Side-chain replacements in a minibinder against an ACT domain-containing protein

The target, from an ACT domain-containing protein of fabids: MNLVKMVLLQVTVKTLKKGFLINVLLEKNSPGMLVSVLEAFEELGLDVLDARVSCEDSFQLEAVGRESHKNDSVDAQVVKQAVLQAIKKED

The starting design, a 68-residue minibinder: SIRFVFDGRQSMAAYIYIVLRLIRQSTEPSGRYILERRDGRRRRRATIRYRKRASGRLELEIRFENLN

Predicted starting complex, target first:
Amino acid sequence: MNLVKMVLLQVTVKTLKKGFLINVLLEKNSPGMLVSVLEAFEELGLDVLDARVSCEDSFQLEAVGRESHKNDSVDAQVVKQAVLQAIKKED
Amino acid sequence: SIRFVFDGRQSMAAYIYIVLRLIRQSTEPSGRYILERRDGRRRRRATIRYRKRASGRLELEIRFENLN
């Protein structure tokens, strides 16, 4: 009998006046999780201004970021997908 | 606080990874690291403040600044 393994993952991205508020809650953690998420932001051209991170057995991140350039091609859904892909890579 | 200045050979995220390893090895319950990356004339700073909770949980606040 195989148990279905469920891990809580919540990723929310709110559009702010001048950027995005990103929240991640994941009931697992790995040594590279924070770095993978930060690299995903860099690849999107998102300048992180502040990040608050709490990690041990779980990974929690609250970050505020804005586009590096005023040519706007990034929206909240694109940011959310990038974060999800970064987390998937660390599995 | 402890301060590191790097050239532009690696990303800021790569240097943050190194600092996280140092934090996890340290016995200090709290502290601050300042990372500055220089890439030609571009300069960027990350200030990392950390606190270790009694539970073993690591809390970080990271602030990024473009210096030019």

The target's site pairs a strand, from Asp47 to Cys55, with a helix bearing Leu34, Val35, Leu38 and Glu39. The binder's fourth strand lies along the target strand, joined by backbone hydrogen bonds, while its first helix rests against the target helix. All structures and binding effects described here are computed predictions, not measurements.

Each design makes replacements in the binder and is compared with the working design, the best one so far.

Design 1. Glu59Leu and Ile62Val alter the fourth strand, where Glu59 grazes target Val53 and Ser54, and Ile62 shares a backbone hydrogen bond with target Ala51. The predicted effect on binding is strongly detrimental. No reliable bound arrangement emerges, so there are no new contacts to explain the loss or to single out either replacement. The starting sequence remains the working design.

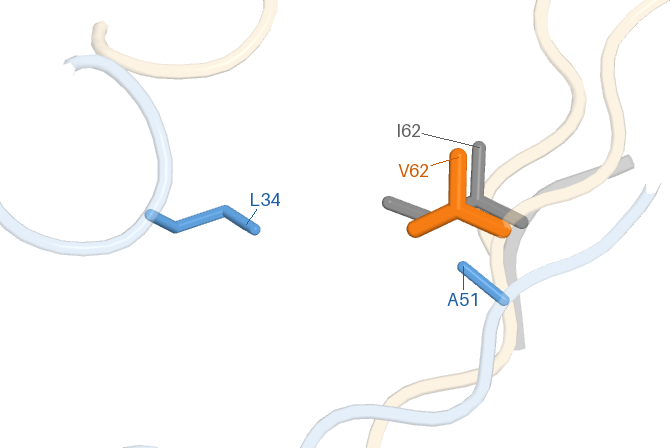
Ile62Val beside target Leu34 and Ala51, with the old side chain in gray, the new one in orange and the target's residues in blue. The close-ups each come from a single predicted structure, whose polar contacts are dashed; the text counts only contacts that most of the models share.

Design 2. Ala13Lys changes a helix residue lying against target Glu39, and Phe64Leu changes a strand residue that contacts target Val48 and Leu49 and bonds to the latter's backbone. Together they make predicted binding much weaker. The binder can no longer be placed with confidence. Lysine may crowd the helix contact, or leucine may cover the hydrophobic patch less well than a ring does.

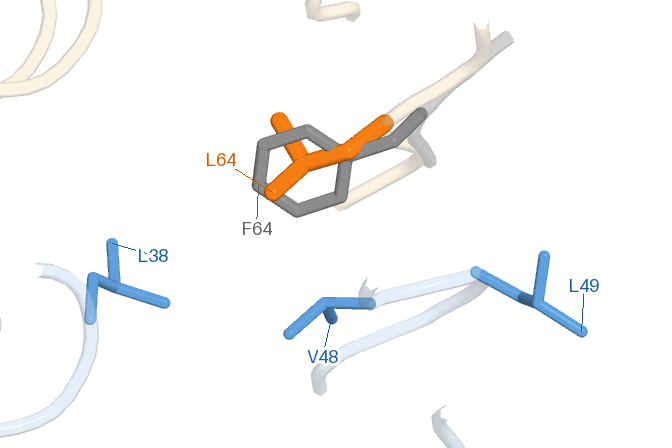
Phe64Leu, with the variant laid onto the earlier design's pose, near target Leu38, Val48 and Leu49.

Design 3. Glu59Asp shortens the side chain that skims target Val53 and Ser54, while Glu61Arg reverses the charge of a residue salt-bridged to target Arg52. Computationally, this binder compares favorably with the working design and takes its place. Asp59 hydrogen-bonds to target Ser54. Arg61 forms a salt bridge with target Asp50 and still lies against Arg52, despite their like charges. Either new interaction could account for the gain.

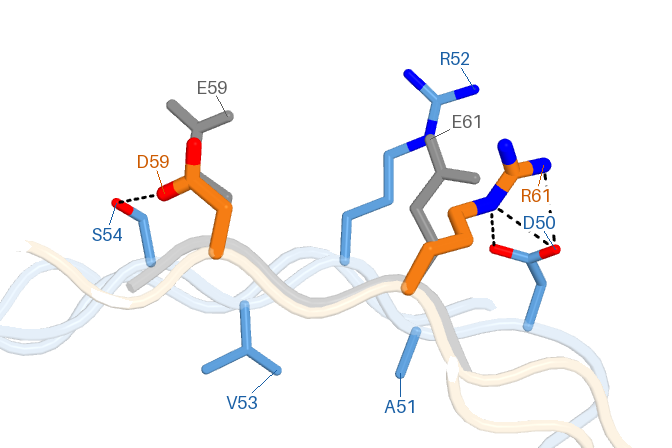
Glu61Arg and Glu59Asp opposite target Asp50, Ala51, Arg52, Val53 and Ser54.

Design 4. Tyr17Arg replaces a helix residue resting on target Val35, and Arg49Val replaces a third-strand residue with no lasting target contact. Against the target, the prediction is favorable, and both replacements carry forward. Arg17 keeps the Val35 contact and adds a salt bridge to target Glu39, while Val49 stays clear of the interface. Elsewhere, binder Arg63 gains a salt bridge to target Asp50. Arginine plausibly suits position 17 because its hydrocarbon stem can pack while its tip reaches an acid, though Val49 may also contribute.

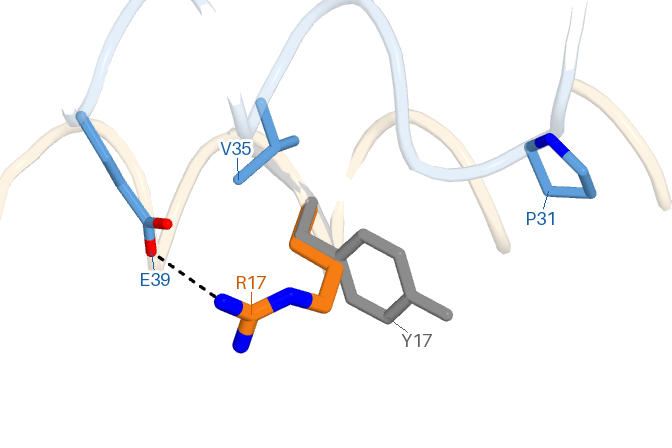
Tyr17Arg with target Pro31, Val35 and Glu39.

Design 5. Arg44Lys comes with Leu58Tyr. Arg44, on the third strand, forms a salt bridge with target Asp47 and a hydrogen bond to the backbone of target Val48; Leu58, on the fourth, meets target Cys55 through both backbone and side chain. Owing to these replacements, the modelled complex weakens greatly. Lys44 holds no steady contact, Tyr58 keeps only the backbone bond, and binder Arg57 loses its hydrogen bond to target Ser54. Lysine probably cannot reproduce arginine's branched hydrogen bonding, and tyrosine may fit poorly against Cys55.

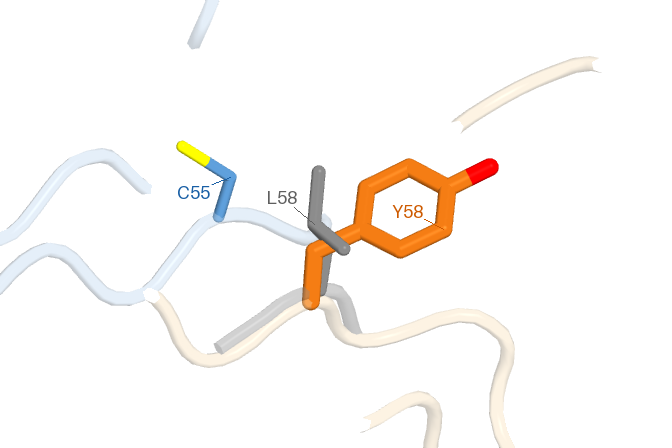
Leu58Tyr next to target Cys55.

Design 6. Ala13Glu is paired with Phe64Pro. In the working design, Ala13 sits against target Leu38 and Glu39, and its backbone bonds to target Glu42; Phe64 still covers target Val48 and Leu49. Versus that design, the variant is predicted to bind far more weakly. Its placement is uncertain, but chemistry suggests two causes. Glutamate brings negative charge toward two target acids, and proline lacks both the aromatic ring and the backbone NH used in strand pairing.

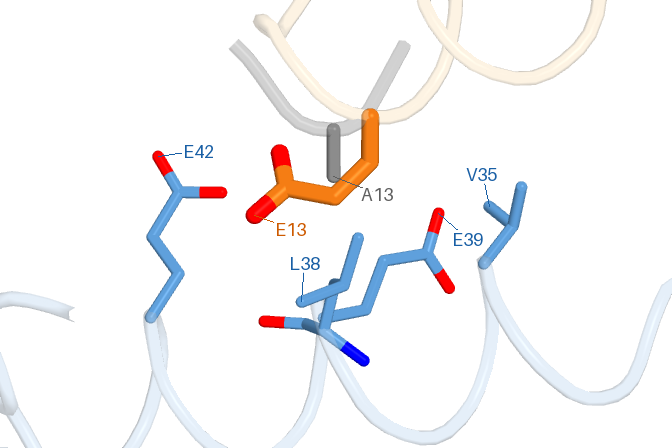
Ala13Glu among target Val35, Leu38, Glu39 and Glu42.

Design 7. Asp59Arg and Arg63Thr replace, respectively, a hydrogen-bond partner of target Ser54 and a salt-bridge partner of target Asp50. Their computed effect on binding is highly detrimental. Arg59 forms a salt bridge with target Glu56 and Thr63 hydrogen-bonds to Asp50, but binder Arg57 lets go of Ser54 and binder Leu58 no longer nestles against target Cys55. The new polar contacts apparently do not repay what is lost along the strand.

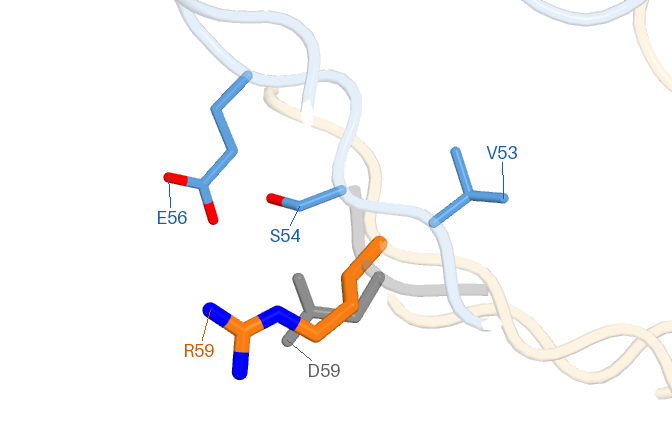
Asp59Arg facing target Val53, Ser54 and Glu56.

Design 8. Arg44Lys, at the contact with target Asp47 and Val48, is now combined with Leu60Asn, where leucine lies against target Val53 and pairs with its backbone. The replacements make predicted binding much weaker. Lys44 only brushes Asp47, and Asn60 retains the backbone bond without the packing. A polar amide is probably a poor partner for valine, although the loss of Arg44 may matter as much.

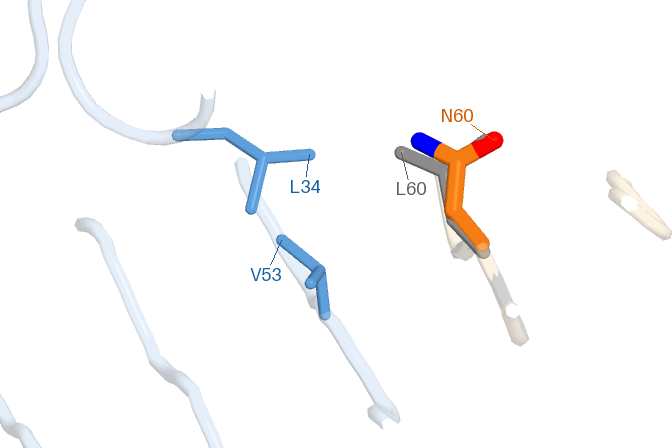
Leu60Asn near target Leu34 and Val53.

Design 9. Ile62Arg and Phe64Tyr change the hydrophobic residues whose backbones pair with target Ala51 and Leu49, with Phe64 also touching target Val48. Computationally, this binder compares very unfavorably with the working design. It sits differently on the target, and neither new residue makes a stable contact. Adding a charge and a hydroxyl to this nonpolar face of the strand may make the original arrangement too costly.

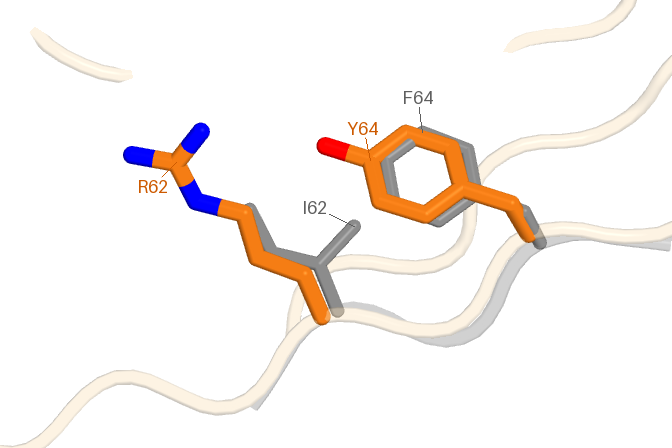
Phe64Tyr and Ile62Arg, with the old binder laid onto the new pose and no target residue close enough to be drawn.

Design 10. Asp59Ala, alone, removes the carboxylate that hydrogen-bonds to target Ser54. For binding to the target, the prediction is strongly unfavorable. Ala59 makes only glancing contact with target Val53, and binder Arg57 and Leu58 again lose their Ser54 bond and Cys55 packing. Since arginine at position 59 accompanies the same losses, aspartate likely steadies this whole end of the strand.

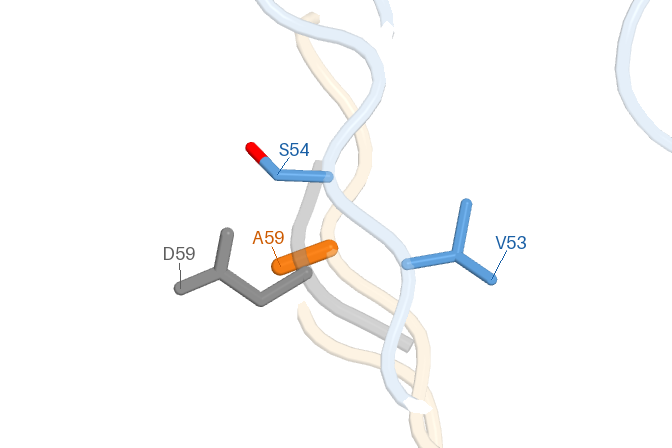
Asp59Ala beside target Val53 and Ser54.

Design 11. Arg57His replaces a fourth-strand residue that hydrogen-bonds to target Ser54 and Ser58. Owing to this replacement, the complex is expected to weaken sharply. His57 instead touches and hydrogen-bonds to target Glu56, while binder Arg61 and Arg63 both lose their salt bridges to target Asp50. Arginine's reach may help align the strand, with consequences several residues away.

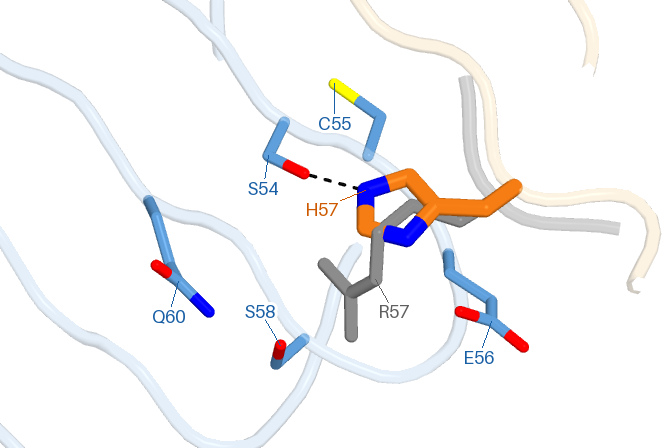
Arg57His with target Ser54, Cys55, Glu56, Ser58 and Gln60.

Design 12. Arg42Glu reverses a charge on the third strand, at a position with no persistent target contact. Versus the working design, the variant is predicted to bind more tightly, and it becomes the new working design. Binder Glu42 makes no steady contact either, so direct contacts do not explain the gain. Longer-range electrostatics, perhaps involving target Lys70 or the binder's many arginines, is one possibility.

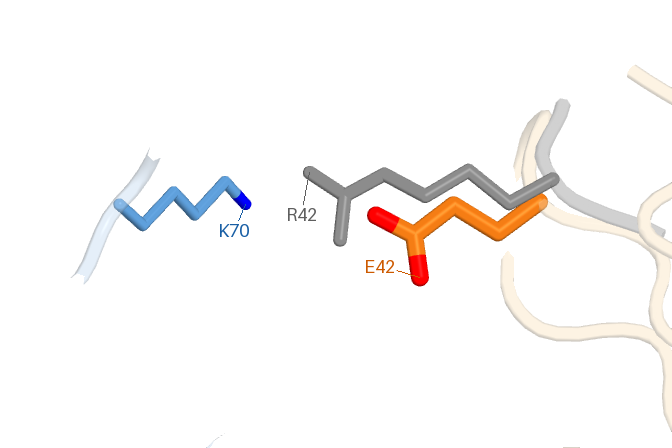
Arg42Glu and target Lys70.

Design 13. Arg3His and Arg32Glu change the first and second strands, where neither arginine engages the target. The predicted effect on binding is roughly neutral, and the working design is kept. The new residues also stay out of the interface. Reducing the binder's positive charge therefore does not seem to help everywhere.

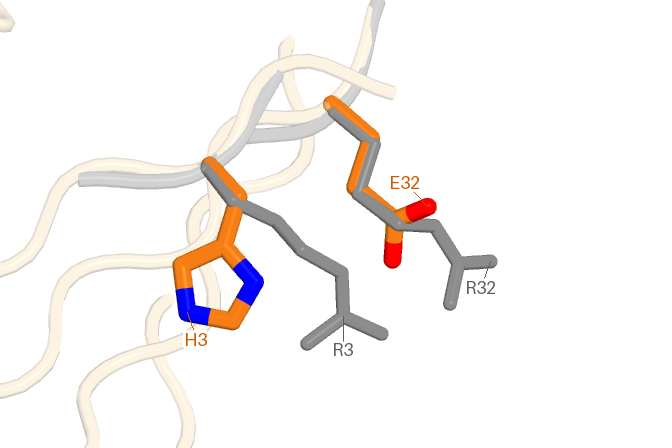
Arg3His and Arg32Glu, with no target residue near enough to be drawn.

Design 14. Arg3His is now paired with Gln10Ile, in a loop; neither original residue has a steady target partner. The pair makes computed binding weaker. His3 and Ile10 gain no contacts, while binder Ala13 loses its packing against target Leu38 and Glu39. Ile10 may shift the start of the nearby helix, but it is not tested alone.

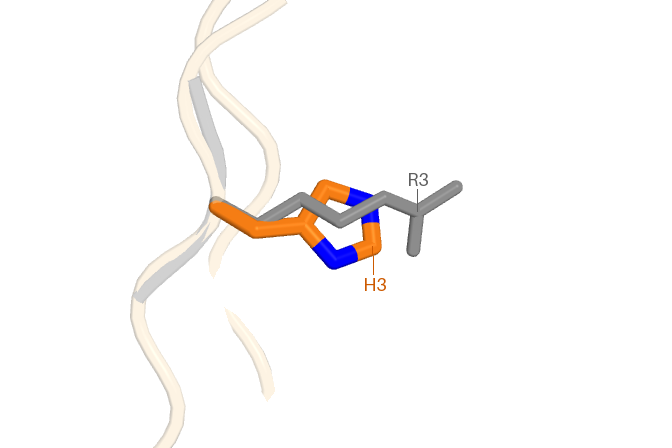
Arg3His, with no target residue within drawing distance.

Design 15. Ser55Ala changes a loop residue that lightly touches target Glu56, and Leu60Ile reshapes the side chain resting on target Val53. Computationally, this binder compares unfavorably with the working design. Ala55 keeps the faint contact, Ile60 keeps its backbone bond but loses the packing, and binder Arg57 loses its bond to target Ser54. Both isoleucine and asparagine give up the Val53 packing, which suggests that leucine's shape matters as well as its hydrophobicity.

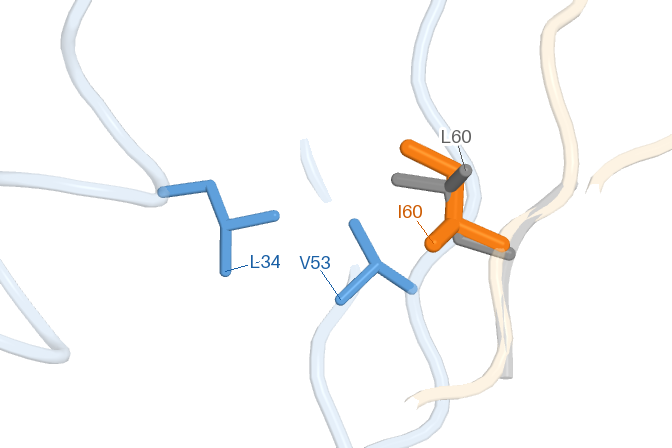
Leu60Ile near target Leu34 and Val53.

Design 16. Glu42Ala removes a binder charge with no steady target partner, and Arg61Ile replaces the residue that bridges to target Asp50 while lying against target Arg52. Against the target, the prediction is unfavorable. Ile61 preserves the Arg52 packing and removes the like-charge pairing, but cannot form the salt bridge. That loss may outweigh the relief from repulsion, and removing Glu42 may also give back some of its benefit.

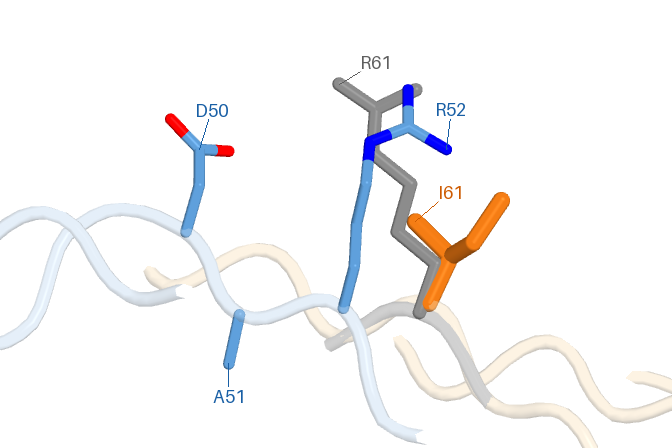
Arg61Ile opposite target Asp50, Ala51 and Arg52.

The best overall is design 12, which carries Tyr17Arg, Arg42Glu, Arg49Val, Glu59Asp and Glu61Arg. It is predicted to bind far better than the starting design, and its interface is modelled with confidence.

Its sequence: SIRFVFDGRQSMAAYIRIVLRLIRQSTEPSGRYILERRDGRERRRATIVYRKRASGRLDLRIRFENLN

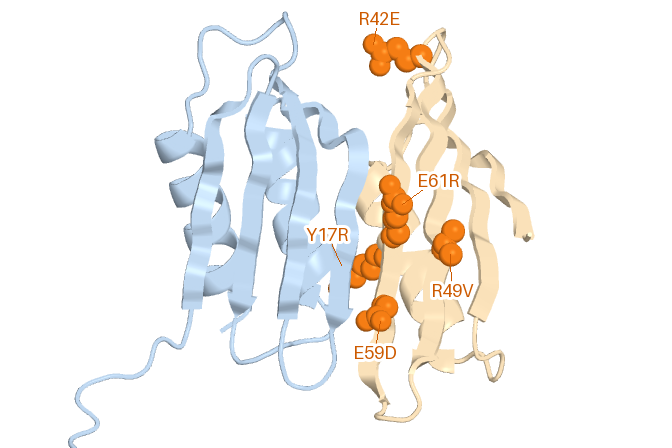
The whole final complex, with the target in pale blue, the binder in pale orange and the side chains that differ from the start as orange spheres.

Against this target, the predictions favor a binder strand whose positions 58, 60, 62 and 64 pair with the backbone of target Cys55, Val53, Ala51 and Leu49. Leucine, leucine, isoleucine and phenylalanine fare best there, although every alternative is tested alongside a second replacement. The neighboring positions favor matched polar groups: Arg57 and Asp59 for target Ser54, each supported by a single replacement, and Arg61 for target Asp50. From the third strand, Arg44 reaches target Asp47 and Val48, while binder position 42 prefers glutamate to arginine without making a steady contact.

On the binder helix, the favored design sets a small Ala13 against target Leu38 and Glu39, hydrophobic Ile16 and Leu20 against target Leu38 and Leu34, and Arg24 against target Pro31. Arg17 rests on target Val35. Its salt bridge, like that of Arg63, does not persist in the final model, so neither should be counted on.

The predictions argue against histidine at 57 and alanine at 59. Less directly, they discourage large charged residues at 13, lysine at 44, and polar groups, altered shapes or proline on the strand's hydrophobic face. They favor a new contact when it leaves the neighboring packing and hydrogen bonds in place.